# Minibinder variants against segregation and condensation protein B

The target was bacterial segregation and condensation protein B, a component of the SMC complex that organizes chromosomes. Its site spanned helices and loops, mixing aliphatic and aromatic side chains with charged ones.

Target sequence: MSEDNLKSVMEALLFASDKPLTIEQARKVLDNLEASEIRRMLDELKNDYQQSNRGLRIVEVAGGFQMTTAPTFATFLKKLFKARHVERLSRPALETLAIIAYKQPVTKMEIESLRSVNVDGVISNLLDKNLVRIAGRKKAPGRPFVFGTTRQFLEYFGLKTLEELPKMEEFSNLAAEKEIEPIESVNISEVKDGDEKRSPAPFNRAGQEEEGRAG

Starting minibinder, 66 residues: GEEQFRGMPYAEEVKDFALLLLMVAANEKTSEKLRRLAASAIARVISARDEKEFRKVKEKYEKYFQ

Backbone model:
């Protein structure tokens, strides 16, 4: 099988895959290839798409490779889908998700100590959305569950790995001591004008299993 | 471009700002009020539909997080 035929097989696998295709998954399909060879071909295929003026791109995300639309065409996709509805996490969910992402593996009690509130409902919601998972149990009295993030979390934020999260040390000077003026629950309706409902500004989230959200 | 987040320059900026806010919300030293602001900002940033909306949100919140 020629290298061009193998690249075509990989292209078809990427197109058919709903989630990022891992090298391990590709290797199971192509039994005769080394993982290094598969990575080389995926990287070459990614570069081929990057250098072409085509409608598609290949990106590395969440430990795998995924075929997406080229970002330069996001406004056309936005018009096609007319999407204004993006599933949103509540503020309590985002606060809890942040704690889990940075402190994992972490117990419910540890999360509550940082949030000063009960988090049962929020954790249930995050589990239902598959943004967090039960990662095991802590060796402590009661053997409480510990929570961590999932591959879906990485996809949600467009991360290759958790190592792409900003390091805490980079922001050690954030002012817990700063006085801040109350924002009085920022009025989202004043931030957007809602004209024809499809303002043409560059789209900011297209291509991440997502309905044409601006990125 | 090497953006994971749709591969657009402003999309990368959206991701960077959202991740900064996530870190602020997770920081033990962050006050409860600032933590709530960070979470509110994340929600708005992620929901922004275009660059204009993102810029308005970022300008409004950025002053609280440097």

All structures and binding changes were computed predictions, not measurements. Each candidate was made by mutating the running best binder.

## Candidate 1

After p.Glu32Arg/p.Gln66Tyr, the binder was predicted to bind far more tightly. The start could not be placed confidently on the target. Now Arg32 in helix 2 hydrogen-bonded to target Ser116, and terminal Tyr66 formed a backbone hydrogen bond with target Lys178. Both mutations were carried forward.

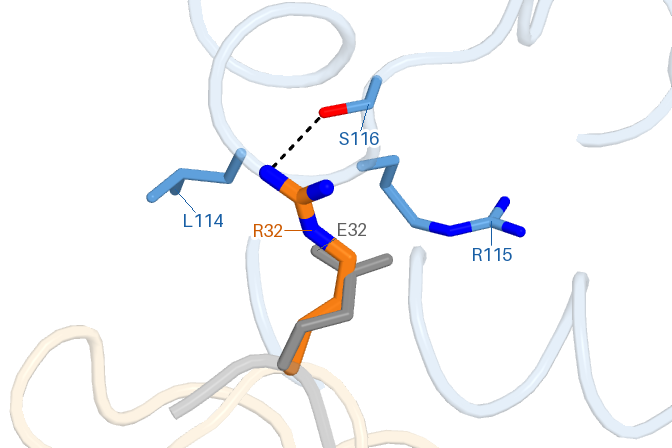
p.Glu32Arg beside target Arg115 and Ser116, with the old side chain gray, the new orange and target residues blue. Here and below, any dashes link polar atoms that lie close in one sampled model; the description keeps to bonds found in a majority of the models.

## Candidate 2

Between the running best and p.Arg6Asp/p.Arg36Lys/p.Ile42Val/p.Tyr64Phe, the better predicted binder was the running best, by far. The pose shifted: Lys36 only grazed target Arg91, where arginine had packed, and binder position 64 moved from target Ile183 to Ile180. Val42 still met target Leu94, perhaps less snugly.

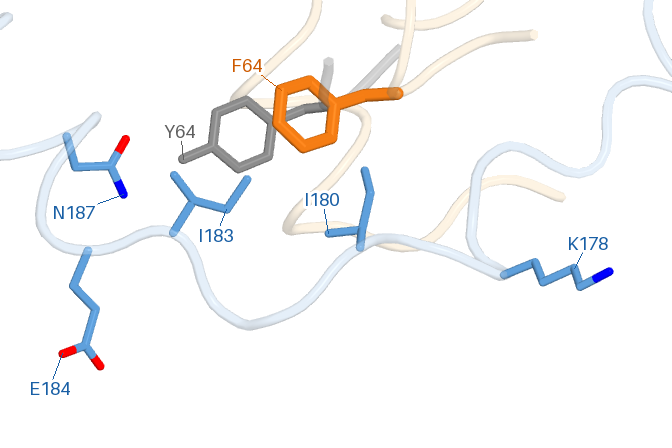
p.Tyr64Phe near target Ile180 and Ile183.

## Candidate 3

The predicted affinity of p.Leu19Phe/p.Lys33Leu trailed that of the running best by a wide margin, and no reliable pose emerged. Leu19 in helix 1 had nestled against target Phe157, Leu159 and Pro166, whereas Lys33 had no lasting contact. A rigid ring may have crowded that hydrophobic patch.

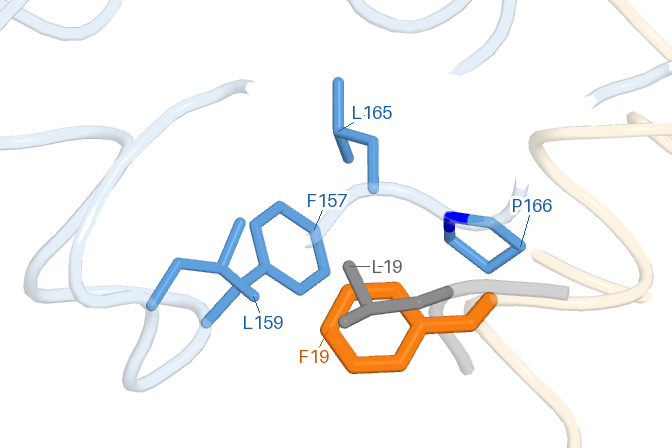
p.Leu19Phe near target Phe157, Leu159 and Pro166.

## Candidate 4

Variant p.Met8His/p.Met23Tyr/p.Asn27Gln/p.Tyr66Gln showed a large loss in computed affinity and could not be placed reliably. Met23 in helix 1 had lain against target Tyr102, Pro166, Met168 and Phe171, and binder Asn27 against Met168. Enlarging both possibly spoiled the fit.

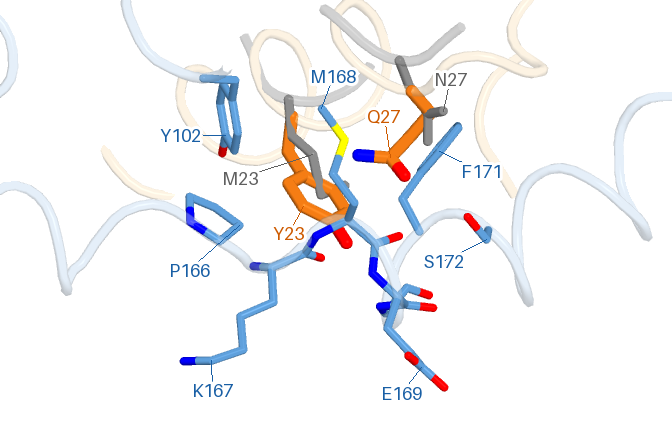
p.Met23Tyr/p.Asn27Gln, laid onto the earlier pose, near target Tyr102, Met168 and Phe171.

## Candidate 5

The modelled grip of p.Arg6Asn/p.Met23Tyr/p.Glu28Val/p.Ala39Tyr loosened greatly, leaving the pose uncertain. Besides replacing Met23, it altered Glu28, which had touched target Leu114, and put a ring where small Ala39 had met target Glu95. Any of these could have contributed.

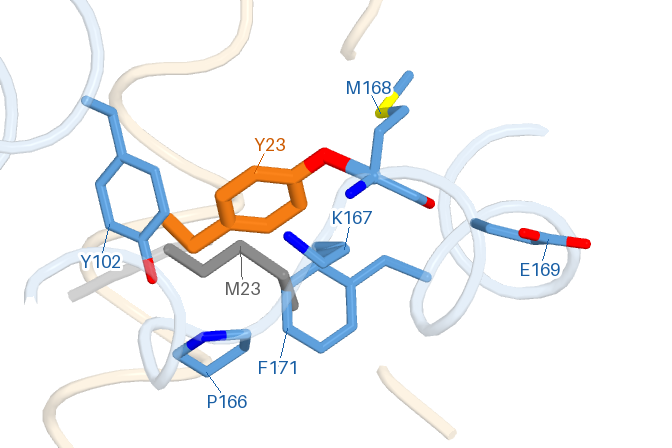
p.Met23Tyr near target Tyr102, Pro166 and Met168.

## Candidate 6

Predicted affinity for p.Leu20Tyr/p.Met23Phe fell sharply, with no dependable pose. Both original helix 1 residues had leaned on target Phe171, and aromatic rings may have been too bulky to share that surface.

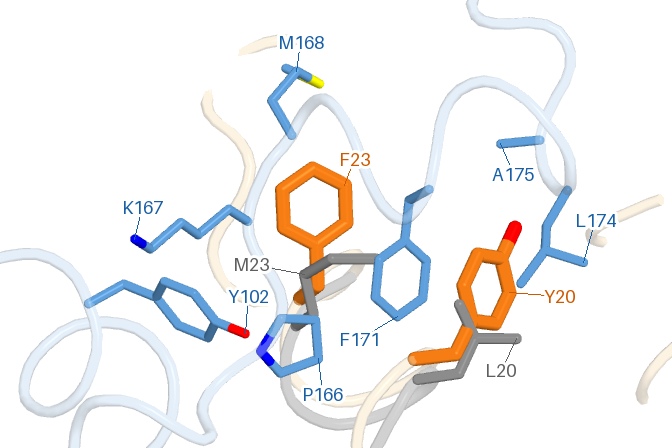
p.Leu20Tyr/p.Met23Phe near target Tyr102 and Phe171.

## Candidate 7

After p.Glu3His/p.Leu37Ser/p.Ala39Lys/p.Lys63His, binding was expected to be far looser, and the placement became uncertain. Of the replaced residues, only Ala39 had packed against the target, at Glu95. Lysine may have been too long there despite its complementary charge, or Ser37 may have destabilized helix 2.

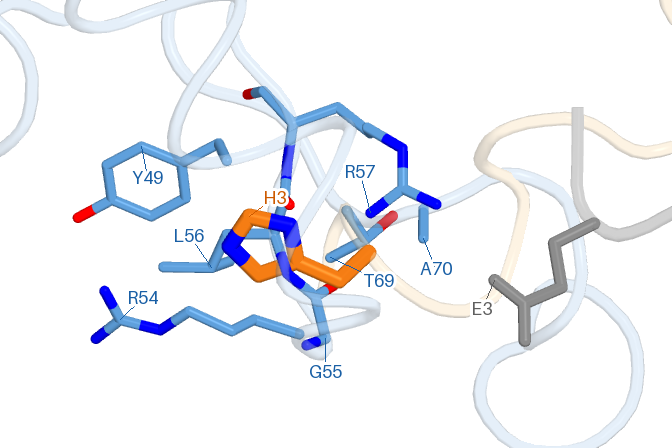
p.Glu3His, laid onto the earlier pose, near target Arg54 and Arg57.

## Candidate 8

Of the running best and p.Ala18Ser/p.Leu22Phe/p.Asn27Gly/p.Lys63Ile, the prediction strongly favored the former. The variant lacked a trustworthy pose. Leu22 had fitted against target Ala98, Phe153 and Phe157, where phenylalanine might clash, and Gly27 had no side chain to offer target Met168.

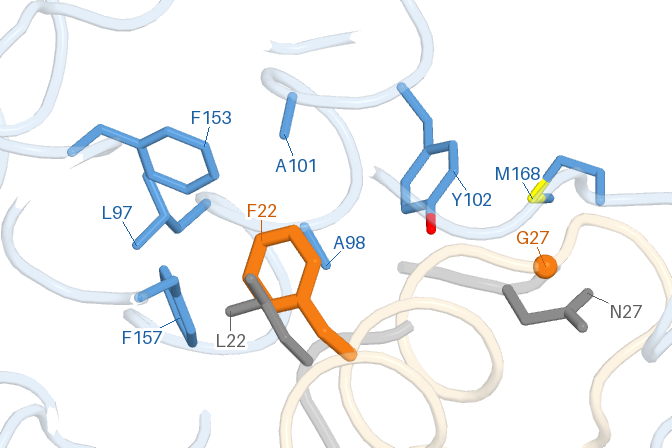
p.Leu22Phe/p.Asn27Gly near target Ala98, Phe153, Phe157 and Met168.

## Candidate 9

The computed affinity of p.Ile42Leu/p.Tyr66Gln exceeded that of the running best. Leu42 kept the contact with target Leu94, while Gln66 gave up the bond to target Lys178. In the shifted pose, binder Ile46 also reached Leu94, and binder Lys33 replaced Tyr64 against target Ile183. Leucine's different branching may have seated helix 2 better. Both mutations were kept.

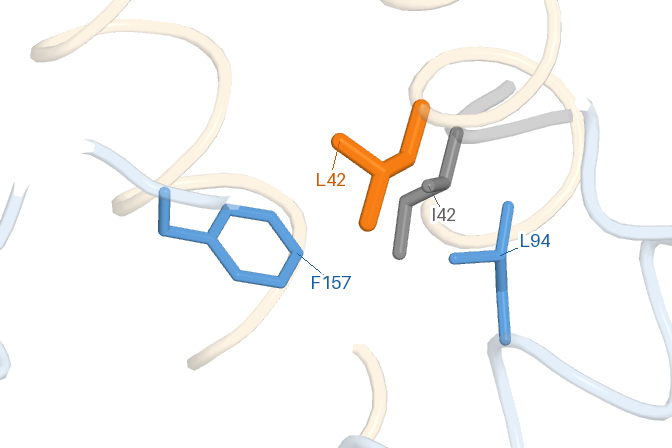
p.Ile42Leu near target Leu94 and Phe157.

## Candidate 10

Variant p.Arg44Asp/p.Ile46Leu showed about the same predicted affinity as the running best and was not kept. Asp44 formed a salt bridge with target Arg91, where arginine had made no stable contact, yet this brought no evident benefit. Leu46 met target Leu94 and Tyr156, as isoleucine had.

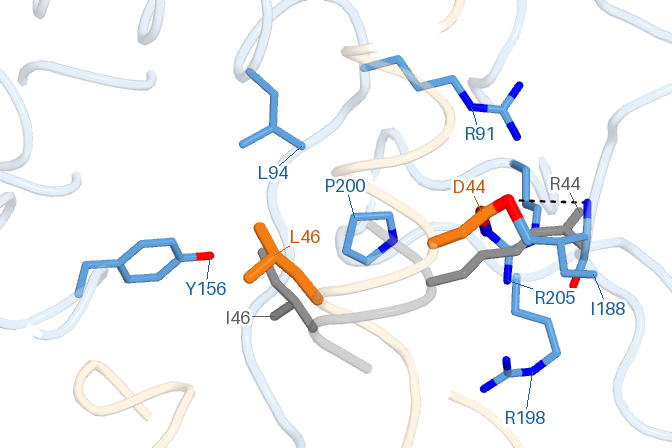
p.Arg44Asp/p.Ile46Leu near target Arg91, Leu94 and Tyr156.

## Candidate 11

The modelled grip of p.Glu3Leu/p.Gln4Asn/p.Ala43Glu/p.Ile46Leu neither tightened nor loosened appreciably. Glu43 lay against target Ser90, Arg91 and Leu94, reaching further than alanine, but binder Lys33 left target Ile183. These changes may have cancelled out, and the running best stood.

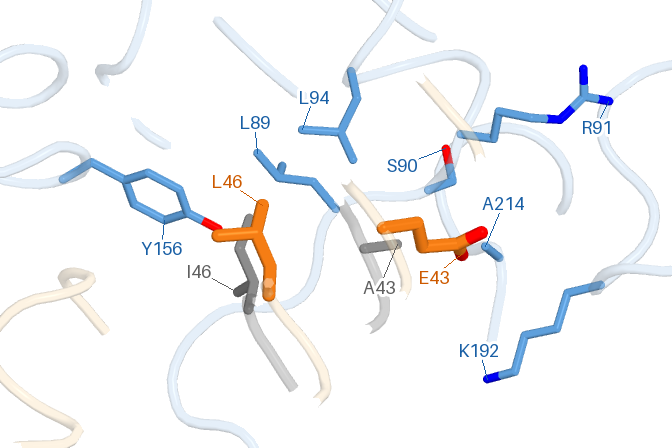
p.Ala43Glu/p.Ile46Leu near target Ser90, Arg91 and Leu94.

## Candidate 12

Predicted affinity for p.Glu2Leu/p.Arg44Asp/p.Ile46Leu/p.Ser47Ala went up. In the N-terminal loop, where Glu2 had been unengaged, Leu2 formed a backbone-to-backbone hydrogen bond with target Tyr156 and rested on Phe157. Ala47, like serine, only brushed target Arg88. The pose shifted, and losses included the bond from binder Arg32 to target Ser116. Candidate 10 had tested the middle two mutations without gain, so Leu2 was the likeliest contributor, though it was not isolated. All four were carried forward.

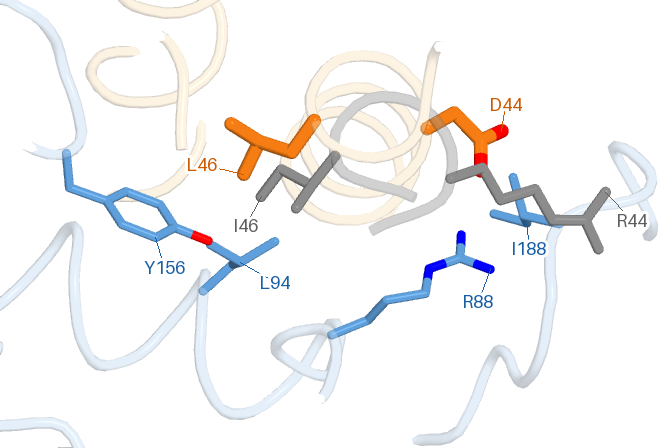
p.Arg44Asp/p.Ile46Leu near target Leu94, Tyr156 and Ile188.

## Candidate 13

After p.Met23Tyr/p.Leu34Glu/p.Ala47Asp/p.Lys60Ala, the binder was predicted to bind more loosely. Tyr23 lacked methionine's contact with target Pro166, and binder positions 24 and 34 both left target Phe171. New contacts, including a salt bridge from Asp47 to target Arg88, apparently did not repay the lost hydrophobic packing.

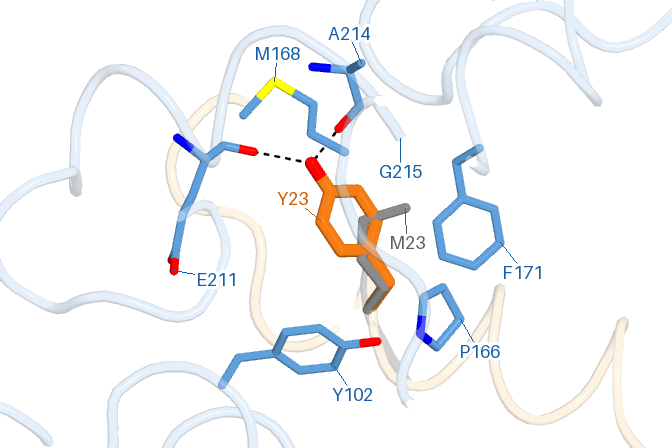
p.Met23Tyr near target Tyr102, Pro166 and Phe171, with the old binder laid onto the new pose.

## Candidate 14

Between the running best and p.Ala47Pro/p.Arg49Asp, the stronger modelled binder was the running best. Pro47 packed against target Arg88 and Asp49 engaged target Lys78, where the original residues had only glancing contacts. These gains did not explain the result; proline may have strained the end of helix 2.

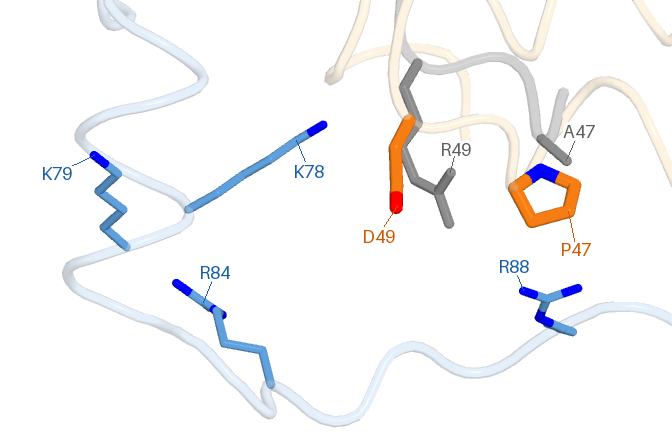
p.Ala47Pro/p.Arg49Asp near target Lys78 and Arg88.

## Candidate 15

The expected affinity of p.Lys29Gly/p.Arg36His roughly equalled that of the running best, which stayed in place. Binder position 36 traded a salt bridge with target Asp193 for packing against Glu95, perhaps an even exchange. Position 29 held no steady contact either way.

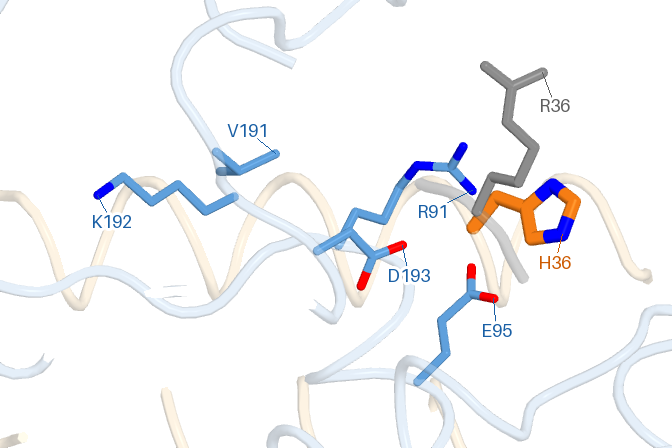
p.Arg36His near target Glu95 and Asp193.

## Candidate 16

Variant p.Glu3Leu/p.Met23Ala showed a loss in predicted affinity. Ala23 still touched target Tyr102 and Phe171 but no longer reached Pro166 or Met168. Glu3 had only skimmed the target, so shortening Met23 seemed the likelier cause.

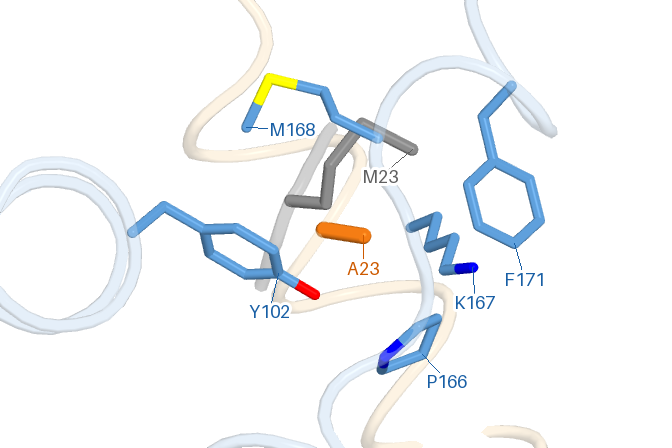
p.Met23Ala near target Tyr102, Pro166, Met168 and Phe171.

## Candidate 17

The computed grip of p.Leu19Val/p.Asn27His/p.Leu42Phe/p.Arg49Pro loosened greatly. Shorter Val19 lost target Phe157 and Leu159, touching Leu165 and Pro166. His27 and Phe42 broadened their contacts, but the pose shifted and binder Lys15, Glu28 and Leu46 lost their hold on target Gly158, Leu114 and Leu94, respectively. No single mutation could be blamed.

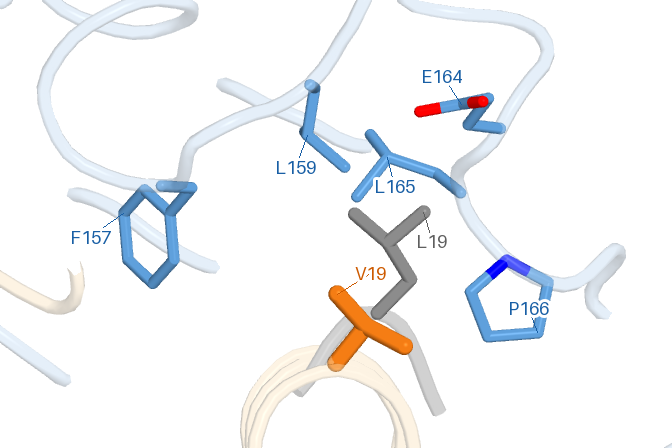
p.Leu19Val near target Phe157, Leu159 and Pro166.

## Candidate 18

Predicted affinity for p.Leu2Lys/p.Glu28Ala went down. Lys2 kept neither the backbone bond to target Tyr156 nor the packing against Phe157. Ala28 lost the salt bridge to target Lys103 and scarcely reached Leu114. Either set of losses could have mattered.

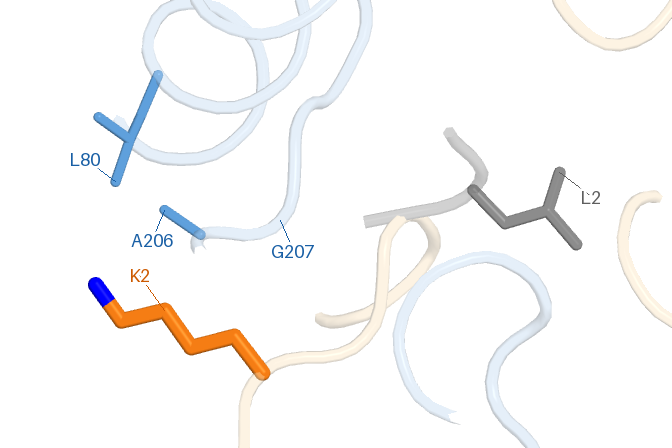
p.Leu2Lys near target Leu80, Ala206 and Gly207, with the old binder laid onto the new pose.

## The best design

Candidate 12 ranked highest, with a confidently modelled interface and predicted binding far better than the start's. It differed from the start by p.Glu2Leu/p.Glu32Arg/p.Ile42Leu/p.Arg44Asp/p.Ile46Leu/p.Ser47Ala.

Final sequence: GLEQFRGMPYAEEVKDFALLLLMVAANEKTSRKLRRLAASALADVLAARDEKEFRKVKEKYEKYFQ

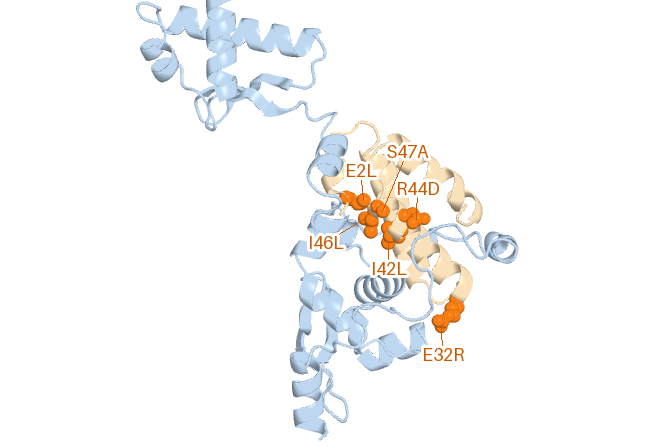
The final complex, with the target pale blue, the binder pale orange and side chains differing from the start as orange spheres.

## What the target wanted from a binder

The predictions favored aliphatic side chains against the target's hydrophobic surface. Binder Leu2, Leu19, Leu22 and Leu42 gathered around target Phe157, while binder Leu42 and Leu46 covered target Leu94. Long, flexible Met23 spanned target Tyr102, Pro166, Met168 and Phe171, with binder Val24 and Leu34 also meeting Phe171. Complementary charges surrounded this core: binder Lys15 paired with target Glu164, Glu28 with target Lys103, and Arg32 and the replaceable Arg36 with target Asp193.

The predictions disfavored variants with aromatic rings at binder positions 19, 20, 22, 23 or 42, shorter side chains at 19 or 23, bulk at 39, lysine at 2, glutamate at 34, proline near the end of helix 2, or no acid at 28. Each came alongside other mutations, so these cautions remained inferences. An added salt bridge did not ensure better predicted binding, and preserving the hydrophobic fit appeared to matter more.